The target was the protein NrdI from Lactococcus lactis subsp. cremoris: MKLAYFSVTGQTRRFVSKTDLPNVEITPDDDLEMDEPFLLITPSYAEESPTVSKSIDVMDSVFDFMAYNDNYKHCRGIIGTGNRNFAGIYIFTAKEVSAKYQIPLLYDFEFNGTPADVAAVEKLAAQLDQGAKVTFKNPL

The starting binder was an antibody Fv, with heavy and light variable domains: VH: QVQLQESGAGLVKPSETLSLTCGVAGGSISRKLWSWIRQPPGKGLEWIGEIFFTGSTDYNPSLKSRVTISVDTSKSQFSLKLSSVTAADTAVYYCARALVLPSQSLLIGYWGQGTLVTVSS VL: DIQMTQSPSILSASVGDRVTITCRASQSINSALAWYQQKPGKAPTLVIYDATSLQSGVPSRFSGTESGTEFTLTISSLQPDDFATYYCQQGFKNPLTFGQGTKLEIK

Structure prediction before any mutation:
Amino acid sequence: MKLAYFSVTGQTRRFVSKTDLPNVEITPDDDLEMDEPFLLITPSYAEESPTVSKSIDVMDSVFDFMAYNDNYKHCRGIIGTGNRNFAGIYIFTAKEVSAKYQIPLLYDFEFNGTPADVAAVEKLAAQLDQGAKVTFKNPL
Amino acid sequence: QVQLQESGAGLVKPSETLSLTCGVAGGSISRKLWSWIRQPPGKGLEWIGEIFFTGSTDYNPSLKSRVTISVDTSKSQFSLKLSSVTAADTAVYYCARALVLPSQSLLIGYWGQGTLVTVSS
Amino acid sequence: DIQMTQSPSILSASVGDRVTITCRASQSINSALAWYQQKPGKAPTLVIYDATSLQSGVPSRFSGTESGTEFTLTISSLQPDDFATYYCQQGFKNPLTFGQGTKLEIK
């Protein structure tokens, strides 16, 4: 199971680098075609930086990737990352993508994840490779 | 670029409700976090609370029983109501856009001009 | 709630001086620290975000540091425009909280 992930500060990239899973980074400038099953890992933030004033939402790259060549059809699950101290906005992009495409939200973690988070994501990937049905690990 | 403007009554009687509206121009209200902050004259800053564009709110526990923040996305506006005011609620009130940064931290990136609300009998 | 303790409350200095303002968090805040400048009758403006990052348009004489729960704002050579009140703010956990402020005055 391949990981497709979005990262600006490198926190999500650092999490992915701790896994033994094949992966690809989503970038704003690239049209990336997925022709194999994957898990999406996405952070949730509204600004690229305080200095950037754009008419385009910073998370549009995630939605553009999912729509590009119907990539969403190969996505087997969504993993969200955020800061649980802000409950009302926690993993809002992952929730939005999951709702838009009817793809299950399978896991969530904070920042660049703990060793337990790495183990959990690797377990999910292995279970999905075996065709196992998986459910959201941490509801709300 | 984004512009925030507070409006509402500058004088409120004790025990009544303070009501302010913030107009948002020069940017989308969608996928943004909107805040109210206040500053008593000559004093420091106090975060009142916030509302996400979805309508989800979080309030300062010190004010939570008296605070309601609302958003109207069709009007590009959000509002503050603070009930049962006393002289201690006299302050400059700022509406603001909070920034949800890639570091997973929140800060106040854009501030309105501020409006003084005086609570006086 | 995370308390932000800022010192000093008042700092008197001359143009050209190097000054440092300190802010301490009551717990770890994972670098989620902003510094604001406020001039009389105006809204605060962002100077530093994420503890050490300089906001666009802010002069390079401003810098921020972080060591554990202690944060500093340093102005390496004061200019007339820098006399203002400065606030730190933690952005790690709601409620967002501010330091008490430091008024930087002409000696």
């Amino acid at each position: 199971m391949k990981l497709a992930y979005f990262s600006v500060t490198g926190q999500t990239r650092r999490f992915v680098s701790k896994t033994d899973l094949p992966n690809v980074e989503i970038t704003p400038d690239d049209d990336l075609e997925m022709d194999e099953p994957f898990l999406l890992i996405t952070p949730s933030y509204a600004e690229e930086s305080p200095t950037v004033s754009k008419s385009i939402d910073v998370m549009d790259s995630v939605f553009d990737f999912m729509a590009y060549n119907d990539n969403y059809k190969h996505c087997r699950g969504i993993i969200g990352t955020g800061n649980r101290n802000f409950a009302g906005i926690y993993i809002f992009t992952a929730k939005e993508v999951s709702a838009k495409y009817q793809i299950p939200l399978l896991y969530d973690f904070e920042f660049n994840g703990t060793p337990a988070d790495v183990a959990a994501v690797e377990k999910l990937a292995a279970q999905l490779d075996q065709g196992a049905k998986v459910t959201f690990k941490n509801p709300l | 670029q984004v512009q925030l403007q507070e409006s509402g009554a500058g004088l409120v009687k004790p025990s009544e409700t303070l009501s302010l509206t913030c107009g948002v121009a020069g940017g989308s209200i969608s996928r943004k976090l909107w805040s109210w902050i206040r500053q008593p004259p000559g004093k420091g800053l106090e975060w009142i609370g916030e509302i996400f564009f979805t309508g989800s709110t979080d309030y300062n526990p010190s004010l939570k029983s008296r605070v309601t923040i609302s958003v109207d996305t069709s009007k590009s506006q959000f509002s503050l109501k603070l009930s049962s005011v006393t002289a201690a609620d006299t302050a400059v009130y700022y509406c603001a856009r909070a920034l949800v940064l890639p570091s997973q931290s929140l800060l106040i990136g854009y501030w309105g001009q501020g409006t003084l609300v005086t609570v006086s009998s | 709630d995370i308390q932000m303790t800022q010192s000093p409350s008042i700092l008197s200095a001359s143009v050209g001086d190097r000054v440092t303002i300190t802010c301490r968090a009551s717990q770890s805040i994972n670098s989620a620290l902003a510094w604001y400048q406020q001039k009389p009758g105006k809204a605060p403006t962002l100077v530093i975000y994420d503890a050490t990052s300089l906001q666009s348009g802010v002069p390079s004489r401003f810098s921020g540091t972080e060591s554990g729960t202690e944060f500093t704002l340093t102005i390496s050579s004061l200019q007339p425009d820098d006399f203002a009140t400065y606030y730190c703010q933690q952005g790690f956990k709601n409620p967002l909280t501010f330091g008490q402020g430091t008024k930087l005055e002409i000696k």

The site on NrdI combined an acidic loop, carrying E47 and E48, with a hydrophobic surface formed by Y45, F86, I89 and F92. Nearby lay the target's N83, N85 and F111. In the starting design, heavy CDR3 reached across much of this site, heavy CDR1 paired with acidic residues, and light CDR3 sat against target N83, N85 and F86.

All the structures and outcomes here came from prediction, and none was measured. Residues are numbered sequentially along each chain, not by an antibody scheme. Each trial made one substitution in the incumbent, the best design up to that point.

The first trial was light Y49I, at a framework tyrosine that rested against target P50. The modelled interface was about as good as before, and the starting design remained the incumbent. Isoleucine made no lasting contact with the target, which suggests that the ring's packing on the proline had contributed little.

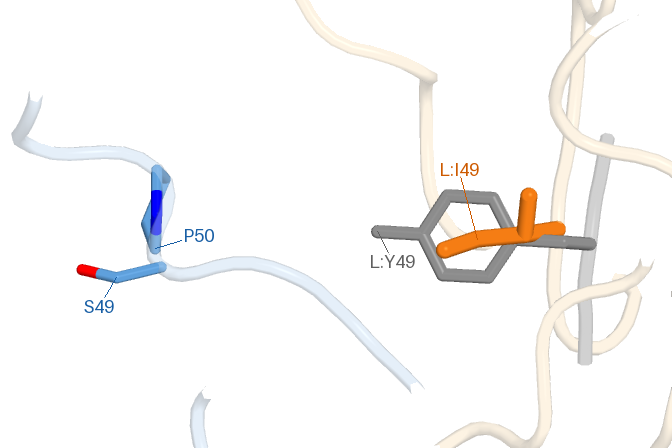
Light Y49I near target S49 and P50, with the old side chain in gray, the new one in orange and target residues in blue. Each close-up shows one of several predicted models, with close polar atoms joined by dashes; the description keeps to bonds found in a majority of the models.

Next came light N94F, replacing a CDR3 asparagine that touched target F86. The modelled interface held level, so the substitution was not kept. Phenylalanine also lay against target F86. Pairing aromatic rings can be favorable, but here that pairing alone brought no evident benefit.

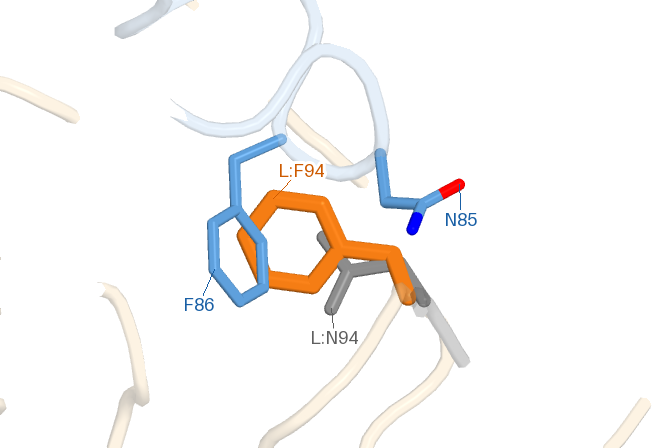
Light N94F beside target N85 and F86.

Heavy Q104L changed a CDR3 glutamine that packed against target G82 and F111 while its backbone hydrogen-bonded to target N83. The modelled interface deteriorated, and glutamine stayed. Leucine preserved those contacts, so they did not explain the decline. Among the changes elsewhere, heavy L33 and L106 both lost touch with target I89, hinting at a less favorable seating on the hydrophobic surface.

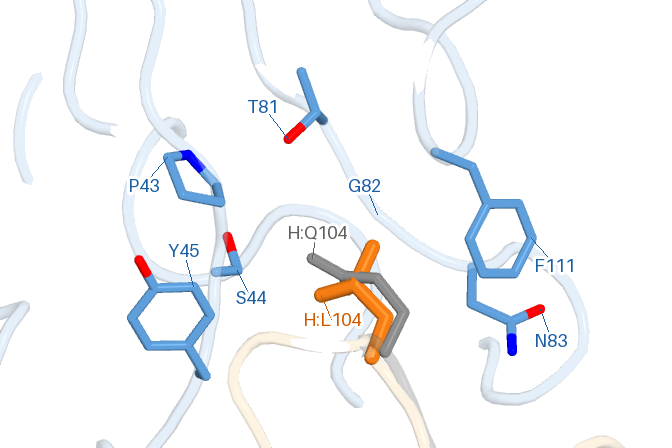
Heavy Q104L among target residues including Y45, G82, N83 and F111.

In the same loop, heavy V100M replaced a valine that nestled against target Y45, A46 and I89 and made backbone-to-backbone hydrogen bonds with target A46 and E47. A slight deterioration of the modelled interface ruled it out. Methionine reached target F86 and kept Y45 and I89, but gave up the packing on A46 and the bond to E47. A compact side chain probably let the two backbones lie together more easily.

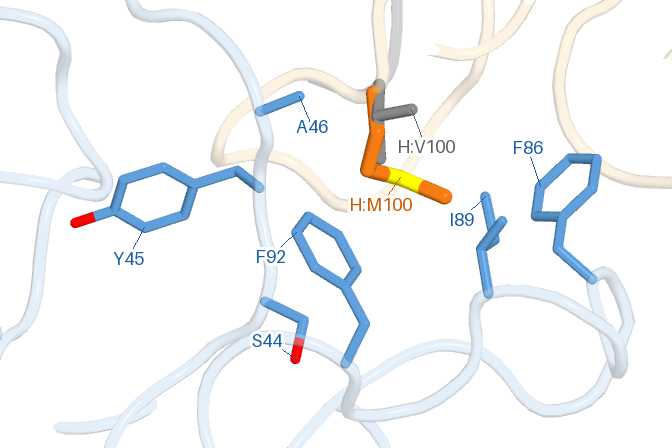
Heavy V100M with target Y45, A46, F86, I89 and F92.

Light L96F put a ring in place of a CDR3 leucine that leaned on target F86. The modelled interface neither improved nor deteriorated, and the incumbent stood. Phenylalanine still met target F86, but the antibody shifted: heavy L33 gained contact with target Y45, while heavy V100 lost its hold on target A46. The gains and losses may have cancelled.

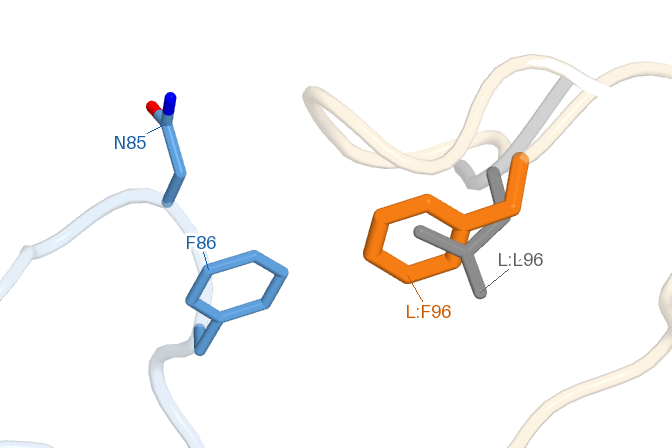
Light L96F next to target N85 and F86.

Light K93A trimmed a CDR3 lysine that lay against target N85. This made no real difference to the modelled interface and was not carried forward. Alanine still touched target N85, suggesting that neither the lysine's charge nor its length was doing much there.

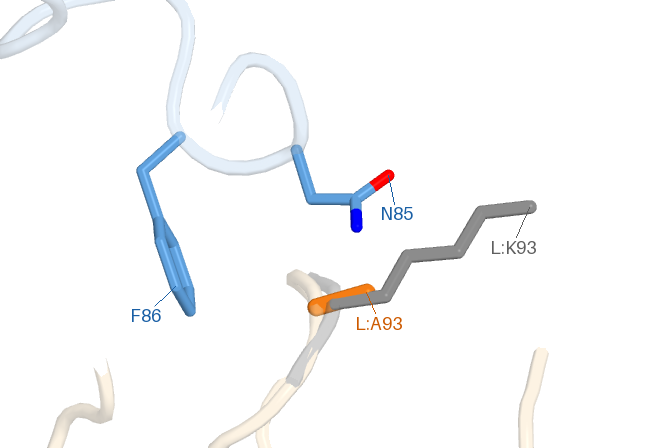
Light K93A alongside target N85 and F86.

In heavy CDR1, K32H replaced a lysine that formed a salt bridge with target E47. The modelled interface deteriorated, so lysine was retained. Histidine made a hydrogen bond to target E47 instead, and neighboring heavy R31 lost its salt bridge to target E96. Shorter and mostly uncharged at neutral pH, histidine was probably a poorer partner for this acidic surface.

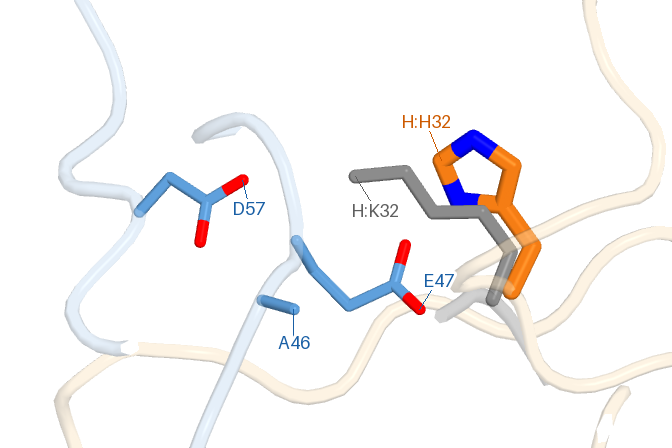
Heavy K32H with target A46, E47 and D57.

Light F92L altered a phenylalanine that touched target F111 and hydrogen-bonded through its backbone to target N83 and N85. The modelled interface came out much the same, leaving the incumbent in place. Leucine kept only the bond to target N83. The ring's packing therefore seemed dispensable, although a new hydrogen bond from heavy Y110 to target S53 may have compensated.

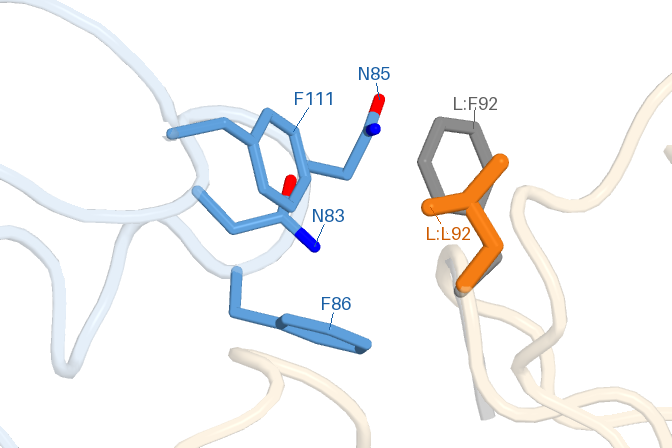
Light F92L near target N83, N85, F86 and F111.

Heavy Q104I returned to the glutamine that sat against target G82 and F111, with its backbone bonded to target N83. The substitution was dropped after the modelled interface deteriorated. Isoleucine kept the backbone bond and packed against target Y45, N83 and F111, while salt bridges elsewhere were lost or rearranged. Since leucine had also fared worse, this spot may suit a slender, polar-tipped side chain better than a branched hydrophobic one.

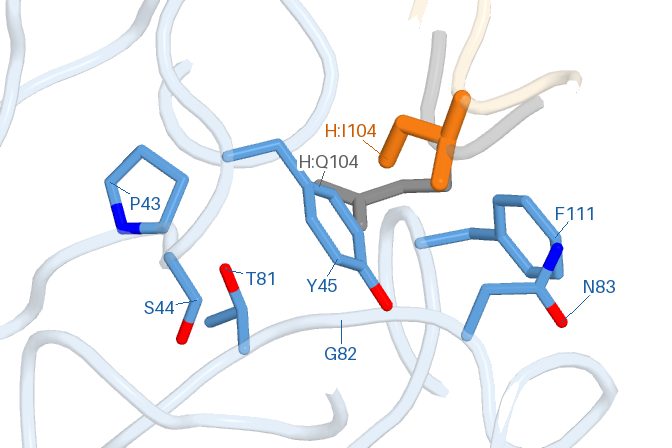
Heavy Q104I surrounded by target residues including Y45, G82, N83 and F111.

Light L96I exchanged the leucine on target F86 for its isomer. The modelled interface deteriorated, and leucine kept its place. Isoleucine had no consistent contact with the target. Leucine and phenylalanine both branch farther from the backbone and both had reached target F86, so shape and reach seemed to matter beyond hydrophobicity alone.

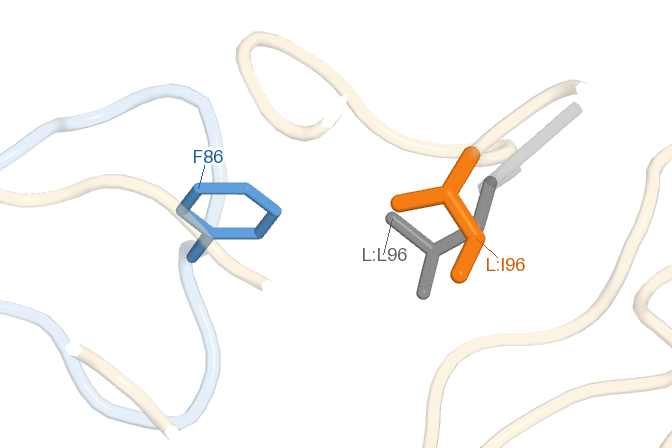
Light L96I and target F86.

Heavy L99K introduced a positive charge at a CDR3 leucine that touched target E47 and P50. The modelled interface improved slightly, and this design became the incumbent. Lysine lay along target E47 and formed a salt bridge with it, while heavy R97 switched its own bridge from target E47 to E48. Giving each glutamate a positive partner in this loop was the likely benefit.

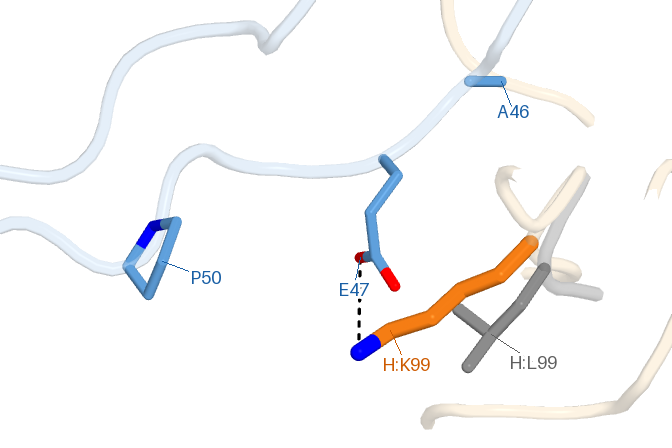
Heavy L99K beside target A46, E47 and P50.

On that background, light K93Y replaced the lysine next to target N85. A slight improvement in the modelled interface followed, and the tyrosine was carried forward with heavy K99. It packed against target N85 too, with no new partner to account for the gain. Its flat ring may have covered the asparagine's amide better than lysine or alanine could.

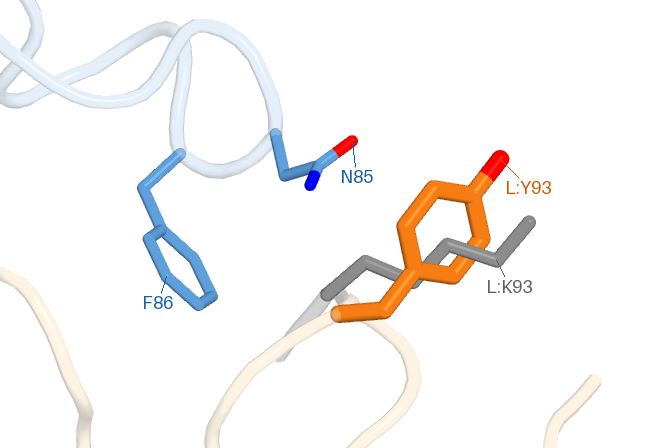
Light K93Y with target N85 and F86.

Heavy K99W then placed a tryptophan where the recently added lysine met target E47. The modelled interface deteriorated sharply, and the incumbent was unchanged. Tryptophan left target E47 and settled against P50. Losing the charge probably hurt, but uncharged leucine had been only slightly behind lysine, so the bulk of the ring likely added to the cost.

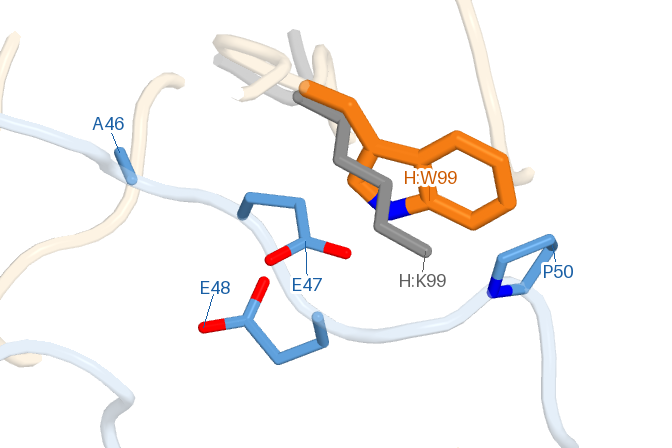
Heavy K99W near target A46, E47, E48 and P50.

Light N94F was tried again, replacing the asparagine on target F86 in an incumbent that now carried heavy K99 and light Y93. This time the modelled interface improved, and the substitution was kept. Phenylalanine touched both target F86 and I89. Elsewhere, heavy D58 gained contact with target A87 and a hydrogen bond to the backbone of target G88, although heavy F52 let go of target I89. The intervening substitutions may have positioned the ring to cover more of the hydrophobic surface, which would explain why the same change had been neutral earlier.

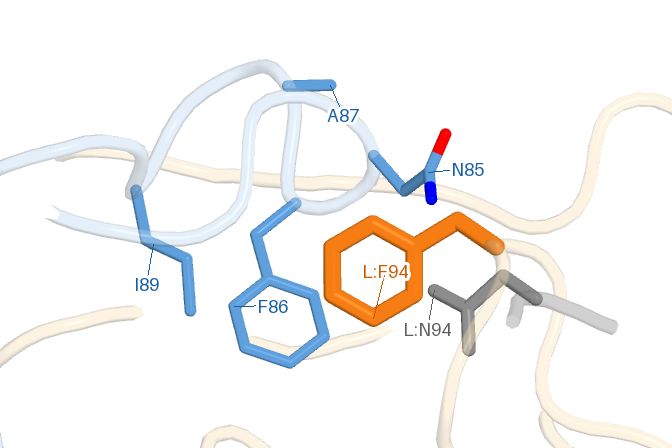
Light N94F among target N85, F86, A87 and I89.

Light Y93Q swapped the tyrosine resting on target N85 for a glutamine. The modelled interface deteriorated, so tyrosine remained. Glutamine still touched target N85, but heavy D58 lost its contacts with target A87 and G88, and heavy F53 parted from target E96. Every residue tried here reached target N85, so tyrosine's advantage may have lain in its shape and how it seated the antibody.

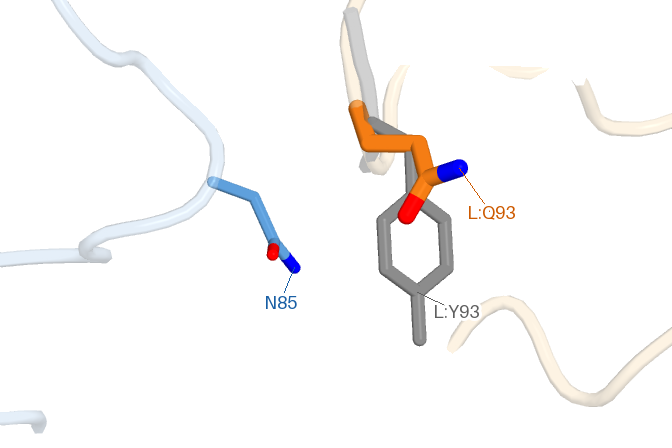
Light Y93Q next to target N85.

The best design overall carried heavy L99K, light K93Y and light N94F: VH: QVQLQESGAGLVKPSETLSLTCGVAGGSISRKLWSWIRQPPGKGLEWIGEIFFTGSTDYNPSLKSRVTISVDTSKSQFSLKLSSVTAADTAVYYCARAKVLPSQSLLIGYWGQGTLVTVSS VL: DIQMTQSPSILSASVGDRVTITCRASQSINSALAWYQQKPGKAPTLVIYDATSLQSGVPSRFSGTESGTEFTLTISSLQPDDFATYYCQQGFYFPLTFGQGTKLEIK

Together, these substitutions improved the modelled interface greatly over the start, although confidence in the predicted interface was only moderate.

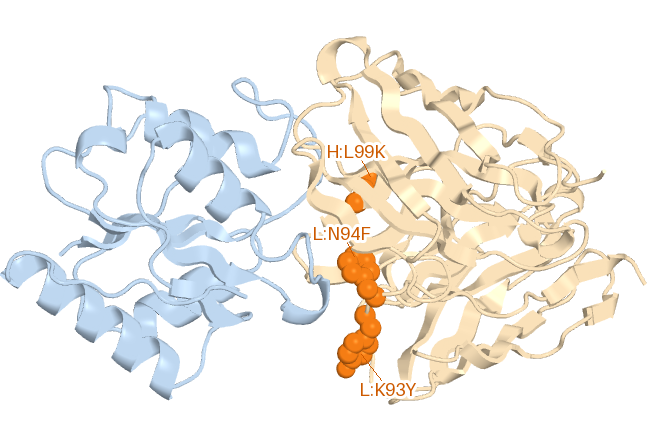
The whole final complex, with the target in pale blue, the binder in pale orange, and heavy L99K, light K93Y and light N94F as orange spheres.

Against NrdI, the predictions favored positive side chains facing the acidic residues. In the best design, heavy R31 paired with target D60 and E96, heavy K32 with target D57, heavy R97 with target E48, and heavy K99 with target E47. Of these positions, only heavy 32 and 99 were varied, and lysine did best at both.

On the hydrophobic surface, they favored well-fitted nonpolar side chains: a compact valine at heavy 100, with its backbone bonded to target A46, a leucine or phenylalanine at light 96 to reach target F86, and, alongside the other retained substitutions, a phenylalanine at light 94 spanning target F86 and I89. Glutamine was preferred at heavy 104 beside target N83, and tyrosine at light 93 against target N85. The rings at light 49 and 92 appeared less important.

The choices to avoid, by these predictions, were histidine at heavy 32, leucine or isoleucine at heavy 104, isoleucine at light 96, glutamine at light 93 and, more mildly, methionine at heavy 100. The costliest was a bulky tryptophan at heavy 99, where the target's acidic loop was best served by a flexible, positively charged side chain.